Q: The target is a DUF1566 domain-containing protein from Betaproteobacteria, and the binder is an 82-residue minibinder.

Target: MTARESIISQLAEGEVYIGSITNADGAGHHVILLPGDVEKTWTEAMKWAKEAGGDLPNRVEQALLYANHSDRFKKDWYWSNQKDEDGFAWYQYFLNGSQSGISQYYRLRAVAVRRLPIQ

Starting design: MSEEERKATEDEVLAVIKAYIKELTEKGELNEGAPGGLTERMILERMDAYKPNNPEVTLAEFREKARKIKEDLVRRAEAAAQ

Here is the predicted structure of the unmutated complex.
């Protein structure tokens, strides 16, 4: 049984296996999309994702979501869990895959992911 | 009081910014890869300078300021390309 097959067998209802990311340092993780698509400020979205058992995607995960799973998302702006050096929160525009920062008090869409380490 | 005369909500401000970014994207006016090219970030930084917490900005005022910002940025990018 492959690692992918094992993970898929353990998914909760409504979860989707997205893929895996291996970083330059050799560490990595599997990415699992959780159910839910909400509109919230950045702070509210971070809390919502944690309460759902996960986190907002980071920017690399958002790129993976756009590149291979874009049909699952509205063509709108979605929060990431990252801030830039000016204190803006990063989002991805799922119409074209662009990423930028905006003031965290705007309400954007959000989804949650959870991560499993690659061993 | 009409929606154009009352204080703009944060959602209304965001909608204006999104509309201009979409417009410029569709017109091919954004050039993220060129020196001096107009970028989404430049638009956001300039328009977001009108913080959503400005209690006195109306939707009409924000639309007019956003229009002027867009025109200025497009003009500057065209000048830089010459």
């Amino acid at each position: 049984m492959t690692a992918r097959e094992s993970i898929i067998s353990q998914l909760a209802e409504g979860e989707v296996y997205i893929g895996s990311i291996t970083n330059a340092d050799g560490a990595g993780h599997h990415v699992i999309l959780l159910p839910g698509d909400v509109e919230k400020t950045w702070t509210e979205a971070m809390k919502w994702a944690k309460e759902a058992g996960g986190d907002l995607p980071n920017r690399v995960e958002q790129a993976l979501l756009y590149a291979n799973h874009s049909d699952r998302f509205k063509k709108d702006w979605y929060w990431s869990n990252q801030k830039d050096e000016d204190g803006f929160a990063w989002y991805q525009y799922f119409l074209n895959g662009s990423q930028s920062g905006i003031s965290q008090y705007y309400r954007l869409r959000a989804v949650a992911v959870r991560r499993l380490p690659i061993q | 009081m009409s929606e154009e005369e009352r204080k703009a909500t944060e959602d209304e401000v965001l909608a204006v910014i999104k509309a201009y970014i979409k417009e410029l994207t569709e017109k091919g006016e954004l050039n993220e890869g060129a020196p001096g090219g107009l970028t989404e970030r430049m638009i956001l930084e300039r328009m977001d300078a009108y913080k959503p917490n400005n209690p006195e900005v109306t939707l009409a005022e924000f639309r007019e300021k956003a229009r002027k910002i867009k025109e200025d940025l497009v003009r500057r990018a065209e000048a830089a390309a010459q």

How does the binder sit?

A: Two helices lie against the target's strands and loops. Helix 1 rests on target Trp77, Tyr106 and Leu108, with salt bridges to Asp76 and Arg107. Helix 2 hydrogen-bonds to target Tyr91, Ser98, Ser103 and Tyr106 and pairs with Asp84. All structures and binding effects here are computed, not measured.

Q: The first round is P52Q, at a helix 2 proline with no lasting target contact. What happens?

A: The replacement is predicted to be beneficial, and this becomes the incumbent, the design to beat. Gln52 only grazes target Tyr106, so the gain may come from relieving a helix of proline.

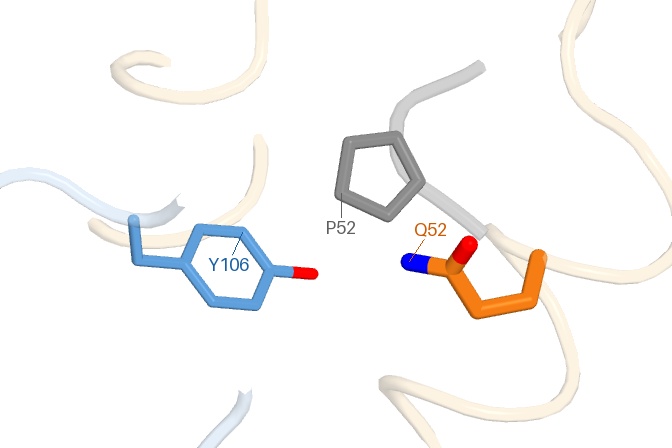
P52Q near target Tyr106, with the old binder overlaid on the new pose, the old side chain gray, the new one orange and target residues blue. Only one of the repeated predictions is pictured each time, with dashes for its possible hydrogen bonds; the description keeps to bonds found in a majority of the models.

Q: Binder Arg41, in helix 2, forms salt bridges with target Asp84 and Glu85. What about R41I?

A: Predicted affinity falls sharply. Ile41 rests against target Ser100, but cannot pair with the acidic loop, which probably explains the loss.

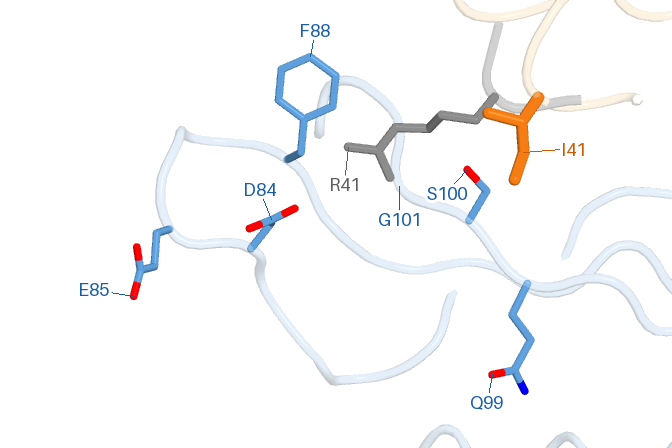
R41I with target Asp84, Glu85 and Ser100.

Q: And R41L+K51W, changing that arginine and a helix 2 lysine that brushes target Tyr106?

A: It scores far below the incumbent. No reliable pose emerges; losing the salt bridges is a plausible cause, but the two replacements cannot be separated.

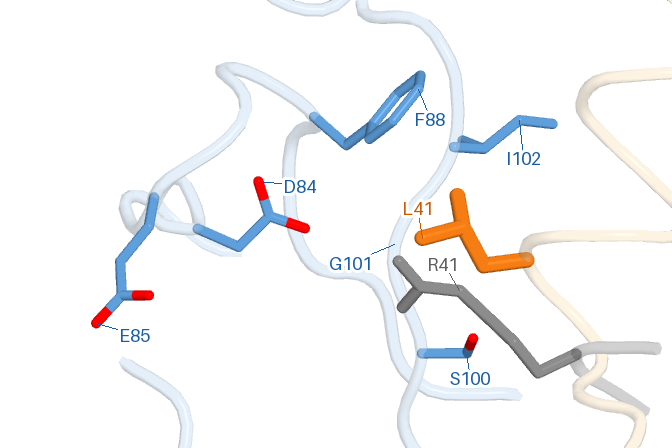
R41L with target Asp84, Glu85 and Ser100.

Q: In helix 1, Glu10 lies against target Tyr106, while Glu45 in helix 2 has no steady partner. How does E10N+E45R fare?

A: It is predicted to bind better, and both replacements carry forward. Asn10 stays on Tyr106, Arg45 pairs with target Asp84 and leans on Phe88, and binder Asp48 gains a hydrogen bond to target Ser103. A positive charge should suit the acidic loop, though either replacement could be responsible.

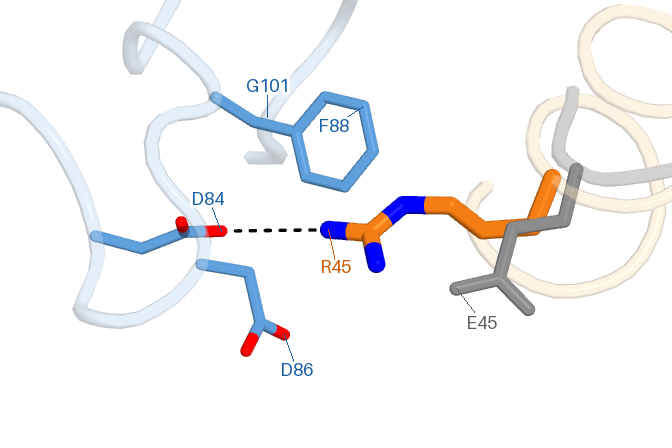
E45R with target Asp84, Asp86 and Phe88.

Q: Lys18 in helix 1 pairs with target Asp76 and lies along Trp77. What does K18L do?

A: It is predicted to be severely damaging. The pose is too uncertain to read, but leucine lacks the charge that Asp76 presumably favors.

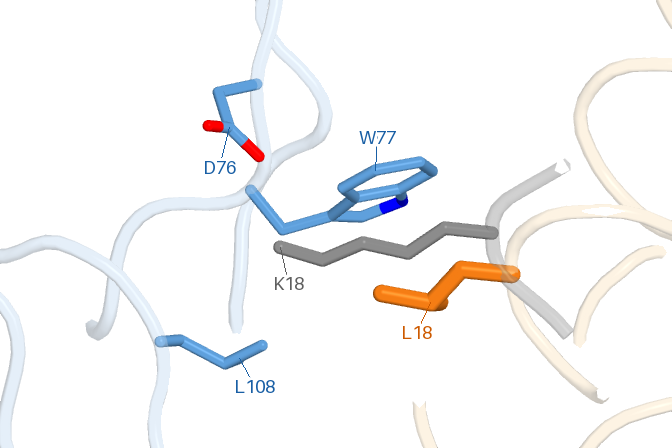
K18L with target Asp76, Trp77 and Leu108.

Q: G33E+Q52K alters a binder loop glycine without steady contacts, plus Gln52, which skims target Ser103 and Tyr106. The result?

A: The pair is predicted to be neutral and is not kept. Glu33 finds no partner, Lys52 only skims target Phe88 and Ser103, and binder Leu44 slips off target Ile102. Both replaced positions seem peripheral.

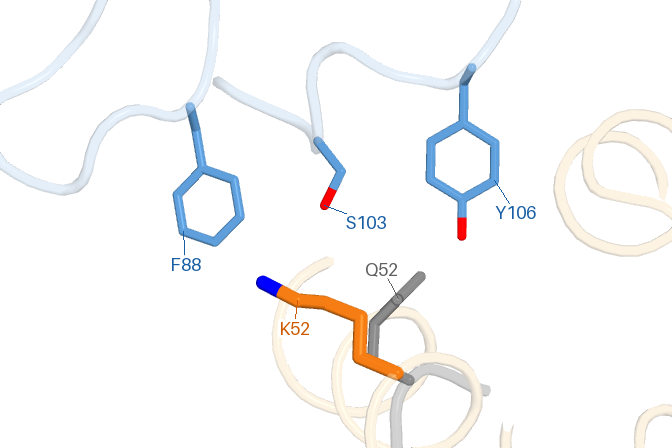
Q52K with target Phe88, Ser103 and Tyr106.

Q: What if K18F puts a ring where the lysine meets target Asp76 and Trp77?

A: The design is predicted to bind far worse. Phe18 reaches target Trp77, Tyr91 and Leu108, but the salt bridge is gone, and binder Leu14 and Leu44 leave Trp77. As with leucine, hydrophobic bulk seems a poor substitute for the charge.

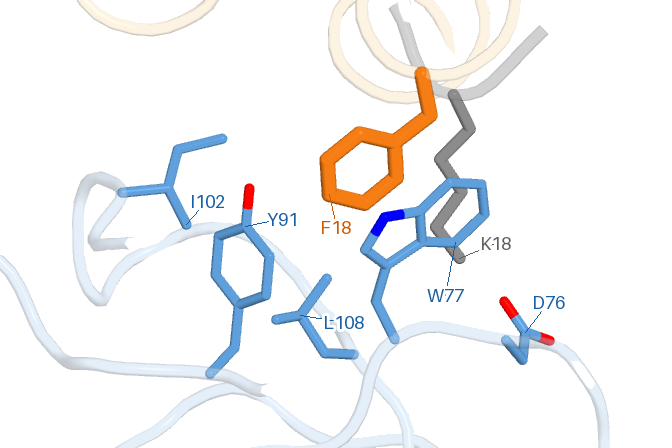
K18F with target Asp76, Trp77, Tyr91 and Leu108.

Q: In the incumbent, binder Asp11 lightly touches target Arg107, and binder Arg41 just reaches target Trp90 and Ser100. What of D11S+R41Q?

A: Predicted affinity falls. Ser11 has no stable contact, and Gln41 merely brushes Ser100. Lost charge attraction may matter, but such faint contacts do not settle the cause.

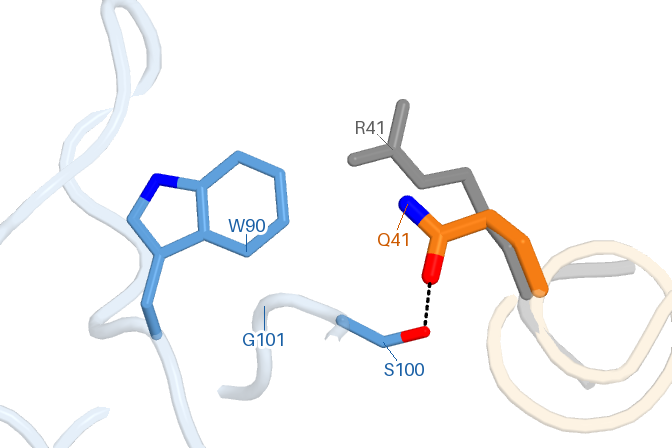
R41Q with target Trp90, Ser100 and Gly101.

Q: Glu40 in helix 2 hydrogen-bonds to target Tyr91 and Ser98. How does E40F compare?

A: It scores below the incumbent. Phe40 nestles against target Trp77, Tyr91, Tyr93 and Ser98, yet that packing apparently does not repay the lost hydrogen bonds.

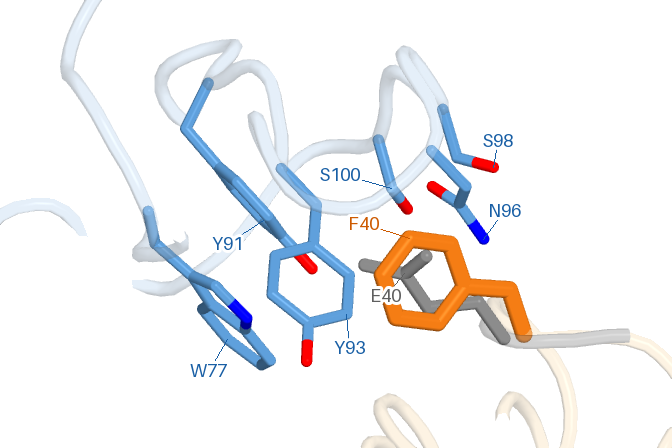
E40F with target Trp77, Tyr91, Tyr93 and Ser98.

Q: And I21W, where the helix 1 isoleucine sits on target Trp77 and Tyr93?

A: That is predicted to be deleterious. Trp21 keeps only Trp77, binder Thr25 leaves target Asn96, and binder Glu40 loses its bond to target Tyr91. The large ring probably crowds its neighbors.

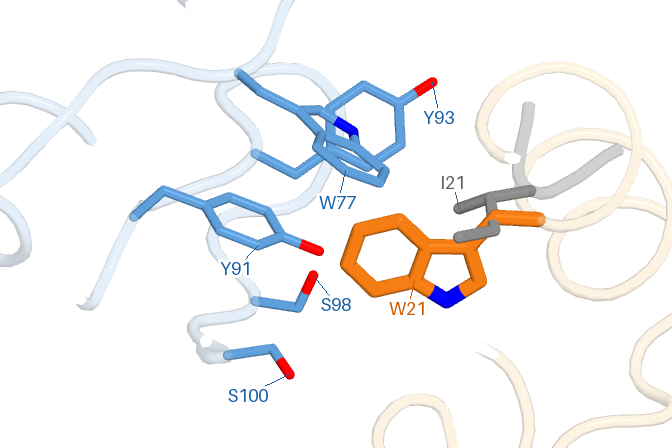
I21W with target Trp77, Tyr91 and Tyr93.

Q: Lys22 in helix 1 grazes target Tyr93 and Leu95. What comes of K22L?

A: It is predicted to be tolerated, without gain, so the incumbent stays. Leu22 makes the same glancing contacts, though binder Thr25 comes away from target Asn96.

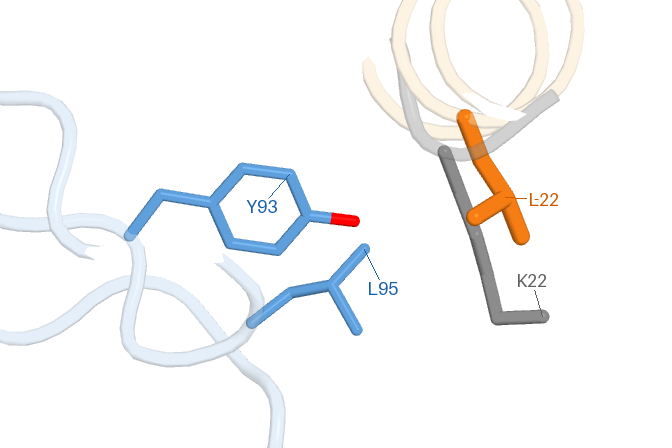
K22L with target Tyr93 and Leu95.

Q: And K22R, at that same lysine?

A: Predicted affinity is about level, and lysine remains. Arg22 adds only a faint touch on target Lys75, suggesting a rim position with little preference.

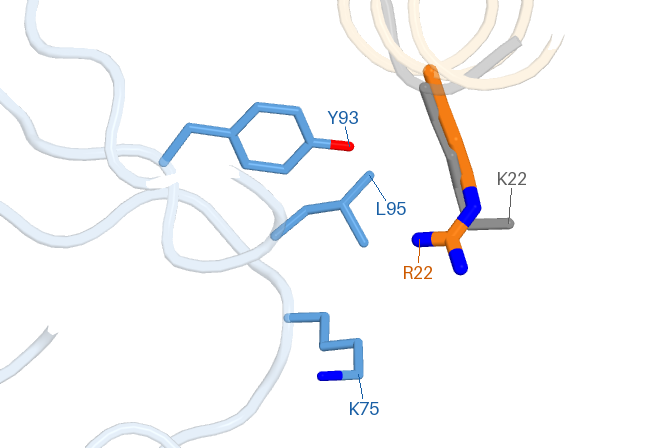
K22R with target Lys75, Tyr93 and Leu95.

Q: Leu44 in helix 2 packs against target Trp77, Tyr91 and Ile102. What does L44N bring?

A: Predicted affinity rises, making this the incumbent. Asn44 still touches Ile102 and hydrogen-bonds to target Tyr91 and the Gly101 backbone. Binder Glu40 and Arg41 engage target Ser100, and binder Asp48 meets target Phe88, although the links from Arg45 to target Asp84 and from Asp48 to target Ser103 disappear. A compact amide likely satisfies polar groups that leucine could only cover.

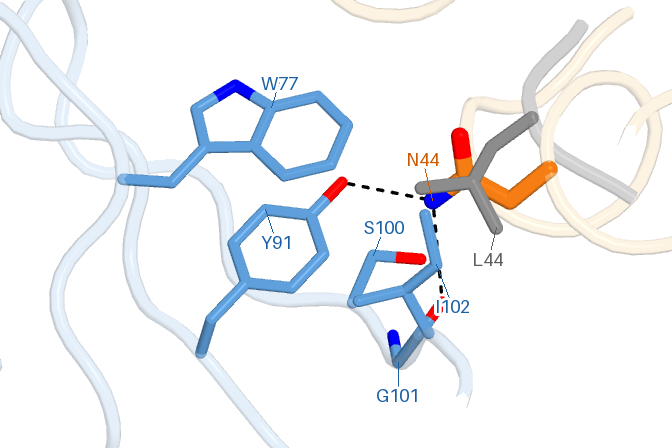
L44N with target Trp77, Tyr91, Gly101 and Ile102.

Q: Binder Asn10 rests on target Tyr106. What about N10D?

A: It scores far below the incumbent. Asp10 still meets Tyr106, but the pose shifts: binder Ile69, Asp72 and Arg75 come into contact, while Val13, Leu14 and Glu40 each lose an interaction. Since the shape hardly changes, negative charge is the likely trouble.

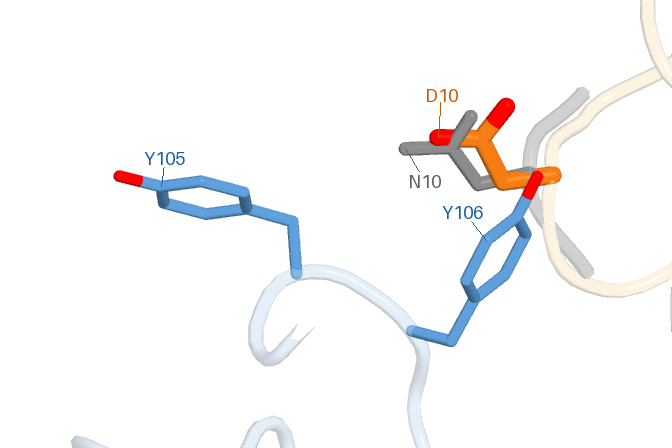
N10D with target Tyr105 and Tyr106.

Q: Ser2, in a binder loop, has no regular contact with the target. What does S2R do?

A: It is predicted to be neutral and is left behind. Arg2 has no partner either, presumably being too far away.

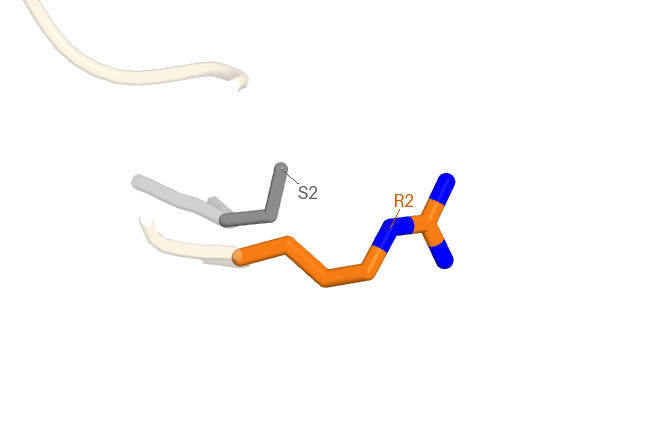
S2R, with no target residue near enough to draw.

Q: Val13 in helix 1 leans on target Tyr106. How does V13S fare?

A: It is predicted to bind worse. Ser13 loses the contact, probably because it is too small and polar to cover the ring.

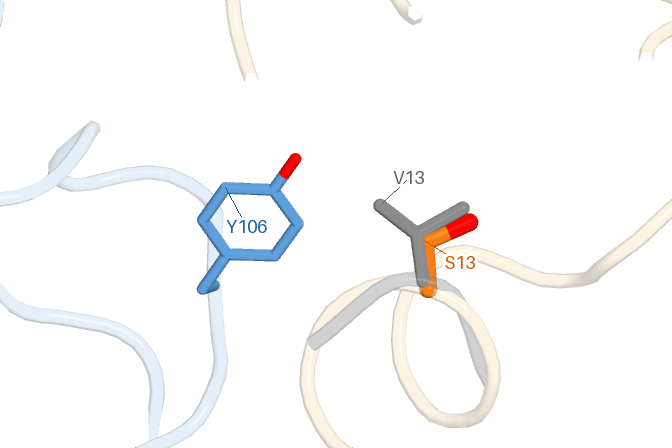
V13S with target Tyr106.

Q: Binder Asn44 bonds to target Tyr91 and Gly101 and touches Ile102. What happens with N44Y?

A: Predicted affinity falls steeply. Tyr44 retains Gly101 and Ile102 but not the Tyr91 bond. Binder Glu40 and Arg41 lose their holds on target Ser100, and binder Ile21 leaves target Tyr93, suggesting that the ring wedges the surfaces apart.

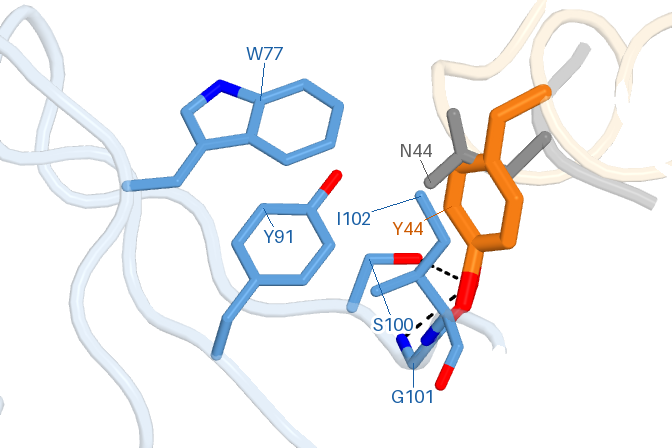
N44Y with target Tyr91, Ser100, Gly101 and Ile102.

Q: N10H+L14S changes Asn10, on target Tyr106, and the helix 1 leucine spanning target Trp77, Tyr106 and Leu108. The outcome?

A: The pair is predicted to be strongly deleterious. His10 and Ser14 each touch only Tyr106, and new contacts from binder Ile17 and Asn44 do not compensate. Losing leucine's packing is the likelier cause, though neither replacement is tested alone.

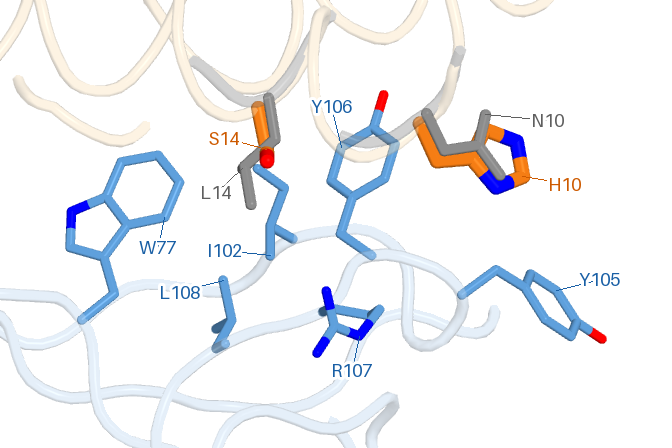
N10H+L14S with target Trp77, Tyr106 and Leu108.

Q: Which design stands highest overall?

A: The one carrying E10N+L44N+E45R+P52Q, which is predicted to bind far better than the start and has a confidently modelled interface.

Final design: MSEEERKATNDEVLAVIKAYIKELTEKGELNEGAPGGLTERMINRRMDAYKQNNPEVTLAEFREKARKIKEDLVRRAEAAAQ

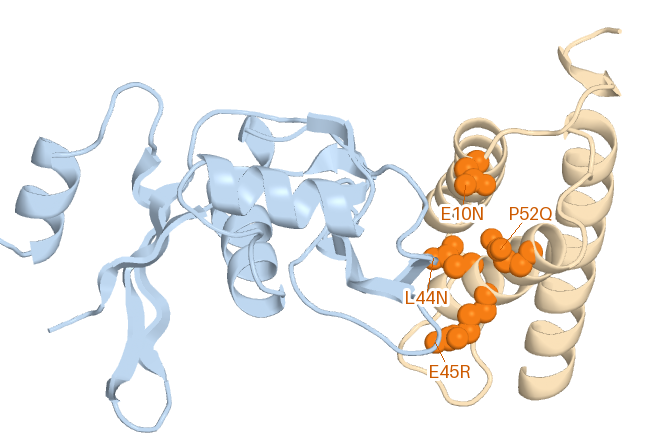
The whole final complex, with the target pale blue, the binder pale orange and side chains that differ from the start as orange spheres.

Q: What does this target want from a binder?

A: On helix 1, the predictions favor moderately sized hydrophobic side chains: Val13, Leu14 and Ile21 together cover target Tyr106, Leu108, Trp77 and Tyr93. Beside them belong an uncharged Asn10 and a positive Lys18 for target Asp76, while Asp11 pairs with target Arg107.

On helix 2, they favor polar partners: Glu40 for target Tyr91 and Ser98, compact Asn44 for Tyr91 and the Gly101 backbone, and Asp48 for Tyr106. Binder Arg41 and Arg45 face the acidic loop, pairing with target Asp84 and Asp86 in the final model.

They disfavor aspartate at binder position 10, serine in the hydrophobic patch, large rings at 21 or 44, proline at 52, and hydrophobic replacements for the charges at 18, 40 and 41. Positions 2, 22 and 33 appear to matter little.